# Designing a minibinder against isopentenyl-diphosphate Delta-isomerase

Target, the isomerase from Pseudomonadota: MTNDVVLVDAHDRQIGICDKRAAHLDEGKRHRAFSVHLIDNGGRHLLQCRAAGKMLWPGYWSNACCSHPAPGETILAAASRRLQEELGISASCRFIYSFEYHARFGSIGAEHELCHVLVARSDAVVTPSALEIRSIRWLTRDQISAQLSKSEAQFTPWFRMEWHCLLSEYPSFDMVMAG

Starting binder, 76 residues: MRSARIDEGDAPRIVLRLKEGLKEKRQLKALIRGAAEAYGMFSDSEYRLFVNGREVTFDEIDSLDYDSYTVEIERA

Co-folded model of the target and the binder:
């Protein structure tokens, strides 16, 4: 399986294909991506601590799954595949919104993503991949917000952006989270 | 309080394009604050905002009407 990402213009139209590592060097190249926020029936969110071997933000806490489709793969198909690969679960993902962001990780590289934010619900037992994930935690919204207000734990920039947007709430988020 | 800061210089440029499902200025402001926090700026007064090249306040965002918003954050 190739480790390529899909390069996109500002309107999410494919303009090329790039090796994953190369797409994240320097200031990064804009590519199609997704974030999955995984929520159990009790309203807890799964957070992951990124493995030490990750090129960008190793050891940082983030949402359940962040990845990108392979060339020719739809966002939802890619999300289902990566949930199985990274967490050992099957769950239906629902698209909420997309946004584009750019974030540098020191001099090592950068993320430049047109990110599709998805939500999924599951009570399934999670089996995290040690290649991708150092550890996991299921936390309530209040516990996560408390952690974000303290500098003791490190969180990825996209998680901070996505979490703040989640907390601002609008009906589609509320309906899914309440579900 | 120690912040886990990745870059001590200017915060990176944020491009925010909101498609179906997310159109409210409150939500844009939430994304901006999350981005600022990632670079250690937890108070709105710690940074200046530029939207499509124009310096604005958070309140002024409510009156903007663009097809897309390119947001840049600069330490105050």

The target site combines a strand, Y97 to R104, with a helical surface that includes P157, R160, M161, H164, C165, S168 and E169. The binder faces it mainly with strand 1 and helix 2.

All structures and binding effects here come from computation, not experiment. Each variant is made from the incumbent, the best design so far, and compared with it. Mutations are always in the binder.

## Variant 1

What happens with R17->W in strand 1, plus G34->V and E37->Q in helix 2?

Prediction: Binding is far weaker, and no reliable complex emerges. In the incumbent, binder R17 forms a salt bridge with target E100, and binder E37 forms one with target R160. Neutral replacements cannot keep either, and valine may crowd target M161 and H164 where glycine fitted. Any of these could be responsible.

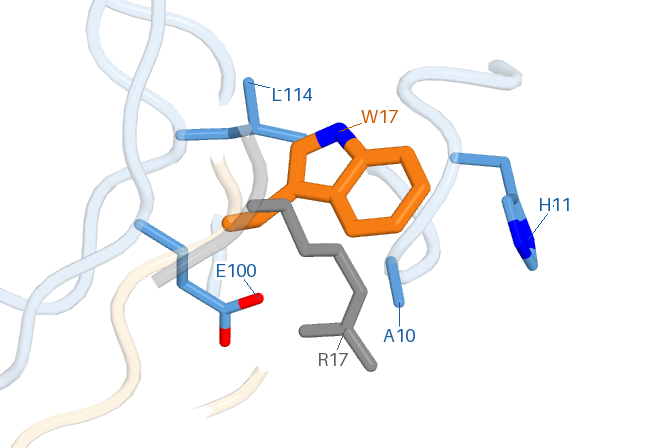
R17->W near target A10, H11 and E100, with the old side chain gray, the new one orange and target residues blue. Dashes in these pictures mark polar contacts in a single prediction; the discussion ignores those that don't recur across predictions.

## Variant 2

How do R2->K and L22->P in loops, with R17->P in strand 1, compare?

Prediction: Binding is about unchanged, and the incumbent stays. Position 2 makes no lasting contact either way. The prolines give up the salt bridge to target E100 and packing on target Y97. However, the binder shifts, bringing its P12 and I14 against target M161 and its R13 against H102, which may compensate.

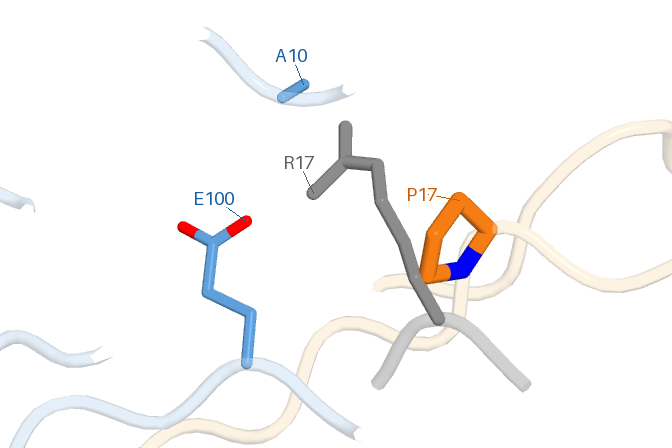
R17->P with target A10 and E100.

## Variant 3

What comes of the loop mutations R2->K and P12->N?

Prediction: The variant is inferior by the score. Position 2 remains uninvolved, and asparagine loses proline's faint touch on target H102. So small a contact change explains little, though proline's rigidity may help shape the approach to strand 1.

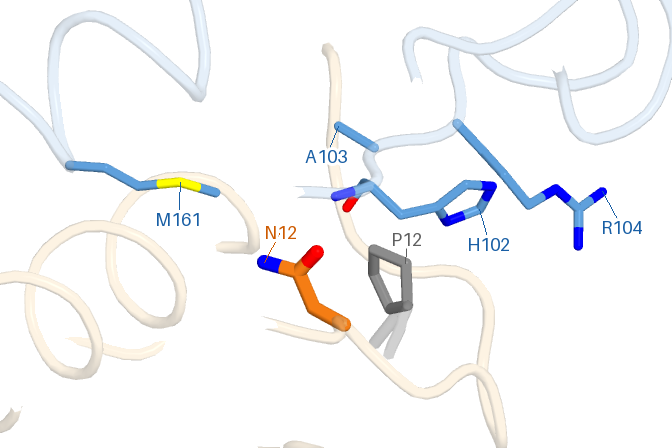
P12->N with target H102, A103 and R104.

## Variant 4

What if strand 1 takes R17->W and L18->K, and helix 2 takes A30->T?

Prediction: Binding is much weaker, with no dependable placement of the binder. Tryptophan again removes the salt bridge to target E100. Binder A30 sits against target H164 and C165, where branched threonine may fit poorly. Binder L18 has no regular target contact, so lysine there might act through the binder's fold. These effects cannot be separated.

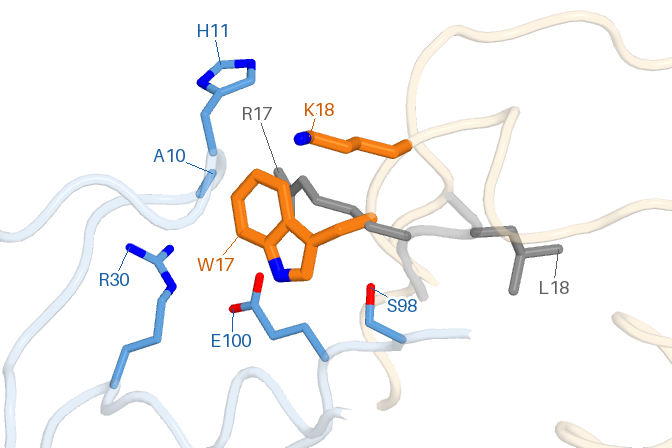
R17->W and L18->K, laid onto the earlier design's pose, near target R30, S98 and E100.

## Variant 5

How does the binder fare with I6->H in helix 1, and K29->R and E37->R in helix 2?

Prediction: It is far inferior by the score and finds no convincing bound position. Binder I6 had rested on target F105, while K29 had no stable partner. Charge reversal at 37 is a plausible cause, since it replaces attraction to target R160 with repulsion, but it is not tested alone.

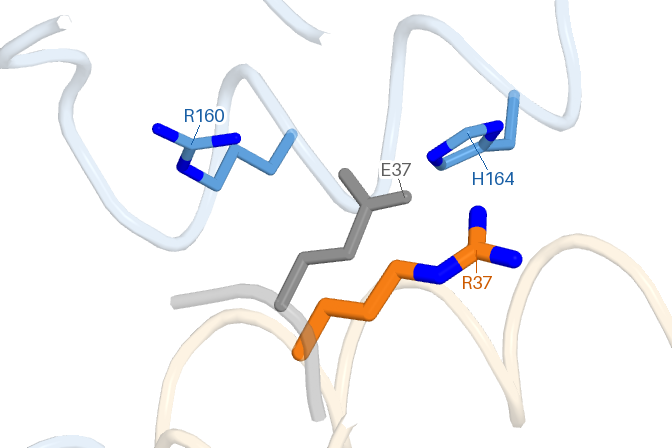
E37->R with target R160 and H164.

## Variant 6

What is the effect of Q27->L and E37->D, both in helix 2?

Prediction: Binding weakens sharply. The binder shifts, and L27 packs against target Y97 and C165, more contact than glutamine made. Binder D37 keeps the salt bridge to target R160 but loses the hydrogen bond and packing with H164. Aspartate is one carbon shorter than glutamate, so reach may matter as well as charge, although leucine could share the blame.

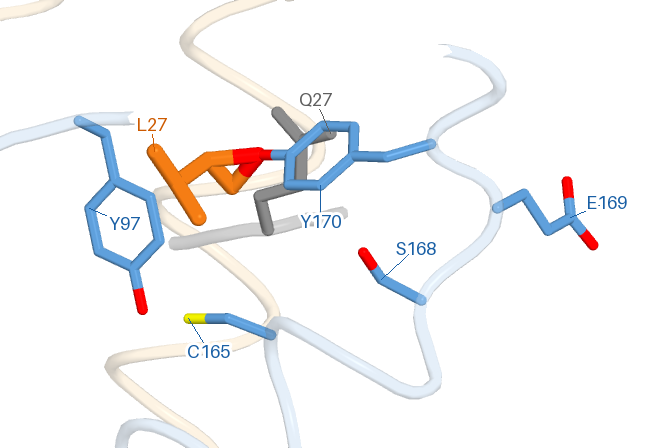
Q27->L with target Y97, C165 and E169.

## Variant 7

What follows from A35->L in helix 2 and F42->Y in a loop?

Prediction: The score puts this variant far below the incumbent. Leucine lies against target M161, as alanine did. Tyrosine grazes target L148 and R160, as phenylalanine did, and also K150 and S151. Both side chains grow without a substantial new contact, but the contacts do not explain so large a drop.

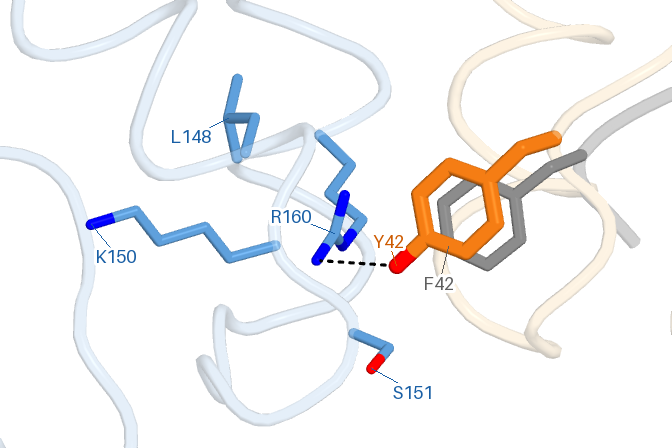
F42->Y with target L148, K150, S151 and R160.

## Variant 8

What does E37->I in helix 2 do by itself?

Prediction: Binding is far weaker, and no credible complex forms. This isolates binder position 37. Isoleucine can supply neither the salt bridge to target R160 nor the hydrogen bond to H164, and its branched shape suits a helix less well. Glutamate's combination of charge and reach appears important, consistent with the poor variants carrying glutamine, arginine or aspartate here.

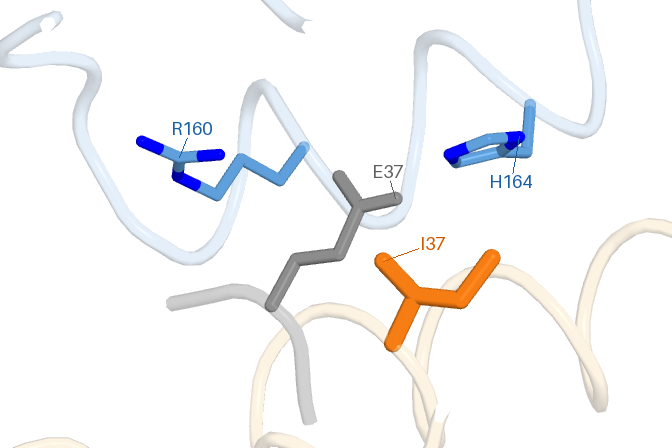
E37->I with target R160 and H164.

## Variant 9

What about L16->G and R17->L in strand 1, with G34->W in helix 2?

Prediction: The variant is greatly inferior by the score, with no trustworthy binding arrangement. Glycine removes a side chain that brushed target F99 and E100, and may loosen the strand. Leucine cannot pair with E100's charge. Tryptophan adds great bulk close to target R160, M161 and H164. Each is a possible cause.

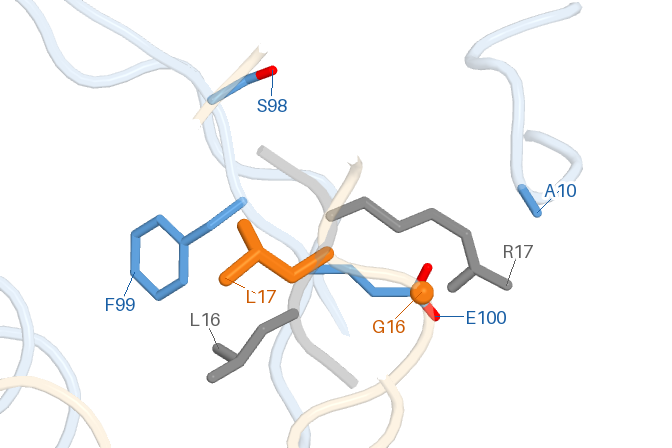
R17->L and L16->G, laid onto the earlier design's pose, near target S98, F99 and E100.

## Variant 10

How does A38->W in helix 2 compare?

Prediction: Binding is weaker. Alanine rests on target P157, and tryptophan keeps that contact while also reaching target W57, Y60 and T156. More contact is therefore not automatically better. The large ring may strain the helix's fit, though the contacts themselves show no penalty.

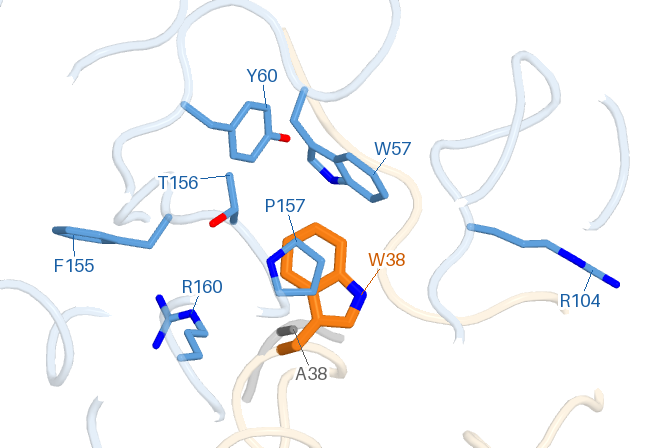
A38->W with target W57, Y60, T156 and P157.

## Variant 11

What does the loop mutation L22->P do alone?

Prediction: Binding is stronger, and this variant becomes the incumbent. Proline gives up leucine's packing on target Y97, but the binder shifts and its I14 settles against target M161, as in variant 2. Proline may act indirectly, restricting the loop between strand 1 and helix 2. The other mutations in variant 2 apparently offset this benefit.

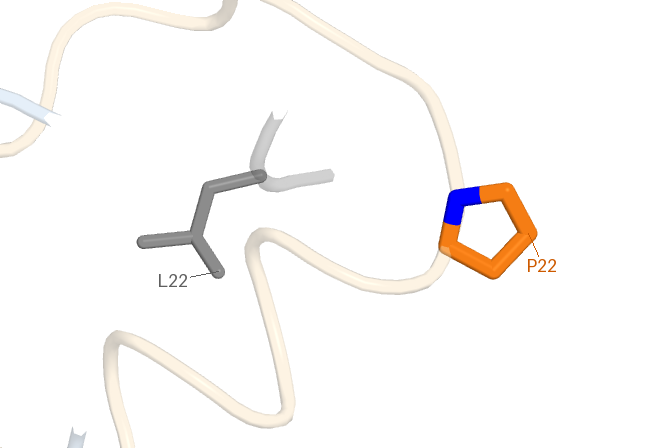
L22->P, with the old binder laid onto the new pose and no target residue close enough to draw.

## Variant 12

With P22 in place, what happens on adding V15->T in strand 1 and R13->E and E20->R in the flanking loops?

Prediction: The variant is superior by the score, and all three mutations carry forward. The binder strand slides two residues along the target strand. Position 13 switches its backbone hydrogen bonding from target H102 to R104, position 15 switches from E100 to H102, and binder R17 now pairs with the backbone of E100. Binder D10 loses its salt bridge to R104, and position 20 still lacks a steady contact.

The longer pairing may explain the gain. Threonine suits strands, and glutamate may be more comfortable than arginine near target R104, but no single mutation can be credited.

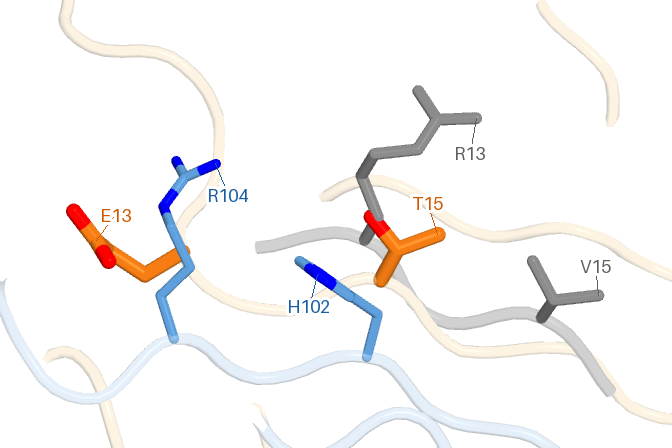
R13->E and V15->T, with the old binder laid onto the new pose, beside target H102 and R104.

## Variant 13

What is the result of L31->V in helix 2?

Prediction: Binding drops steeply. Leucine packs against target F99, M161 and C165, whereas the shorter valine no longer reaches F99. The binder shifts, losing the backbone bonds from its T15 to target H102 and its R17 to E100. A new hydrogen bond from R17 to target A10 evidently does not compensate. Filling this hydrophobic patch seems to support the strand pairing too.

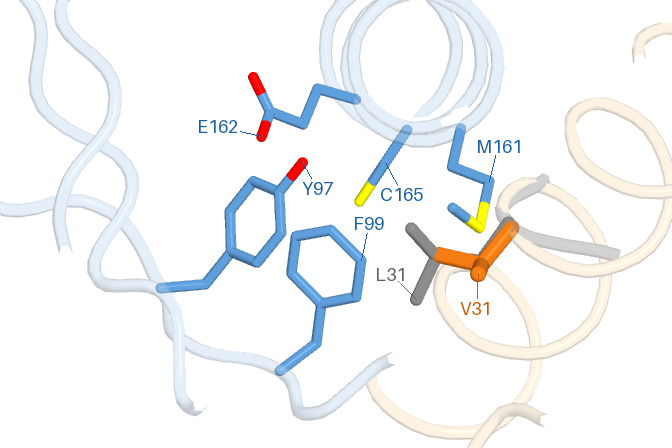
L31->V with target F99, M161 and C165.

## Variant 14

How do L16->D in strand 1 and A38->W in helix 2 fare together?

Prediction: They are far inferior by the score, leaving the binder's position unresolved. In the incumbent, binder L16 lies against target M161, where a charged aspartate would probably be costly to bury. Tryptophan at 38, beside target P157, was already unfavorable in an earlier design, so both may contribute.

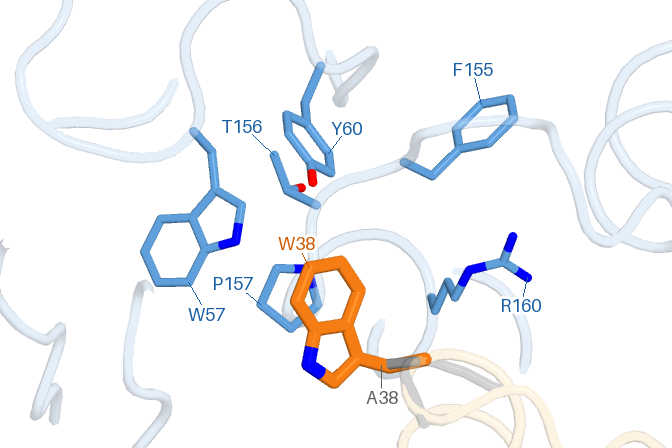
A38->W with target W57, Y60 and P157.

## Variant 15

What changes with A11->V and K23->E, both in loops?

Prediction: Binding is weaker. Valine loses alanine's glancing contact with target R104. Binder K23 packs against target E169, while glutamate hardly meets it. Repulsion between the two acids is a reasonable explanation, though the mutations are not tested apart.

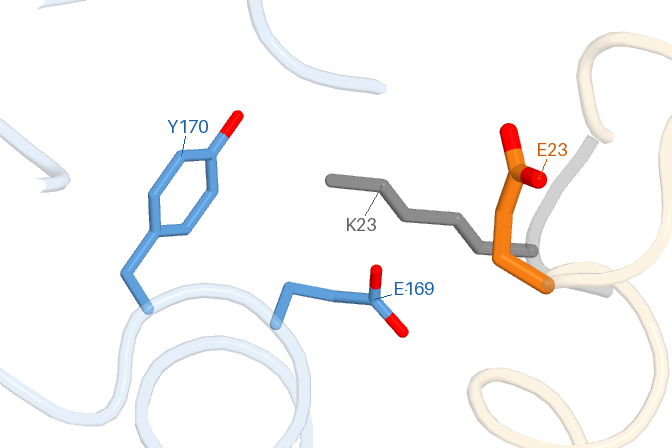
K23->E with target E169 and Y170.

## Variant 16

What do R17->S in strand 1 and Q27->M in helix 2 bring?

Prediction: Binding is stronger, and this variant takes over as incumbent. Serine keeps the backbone bond to target E100. It gives up arginine's salt bridge and packing there, but also removes a positive charge near target R30. Methionine retains glutamine's packing on target C165 and E169 and adds Y97, an aromatic partner suited to its flexible, nonpolar chain. Either mutation, or both, may supply the gain.

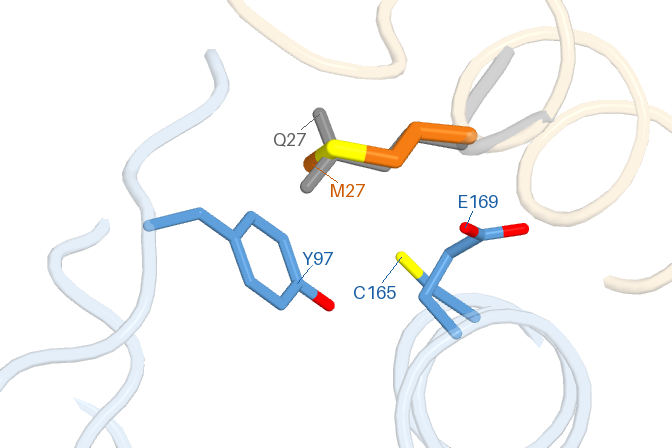
Q27->M with target Y97, C165 and E169.

## The final design

The best design overall is variant 16: MRSARIDEGDAPEITLSLKRGPKEKRMLKALIRGAAEAYGMFSDSEYRLFVNGREVTFDEIDSLDYDSYTVEIERA

It carries R13->E, V15->T, R17->S, E20->R, L22->P and Q27->M. Its predicted binding is far stronger than the starting binder's, and its interface is modelled with confidence.

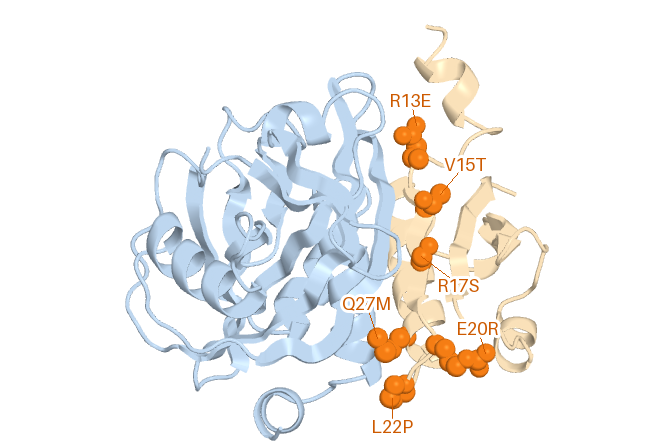
The final complex, with the target pale blue, the binder pale orange and side chains that differ from the start as orange spheres.

## What this target wants

The predictions favor a strand that pairs through its backbone, joining binder positions 13, 15 and 17 to target R104, H102 and E100. A salt bridge from 17 appears dispensable. Proline at 22 helps, seemingly through the binder's positioning.

They also favor nonpolar cover over target M161 and its neighbors, supplied by binder I14, L16, L31 and A35, with M27 reaching target Y97. Position 31 needs leucine's reach toward target F99. At the polar edge, glutamate at 37 suits target R160 and H164, while positively charged K23 and R26 complement target E169.

The clearest mutations to avoid, each tested alone, are E37->I, L31->V and A38->W. Evidence from combined mutations also cautions against other replacements at 37, acids at 16 or 23, tryptophan or leucine at 17, and larger side chains at 30, 34 and 35, where the favored designs keep alanine or glycine.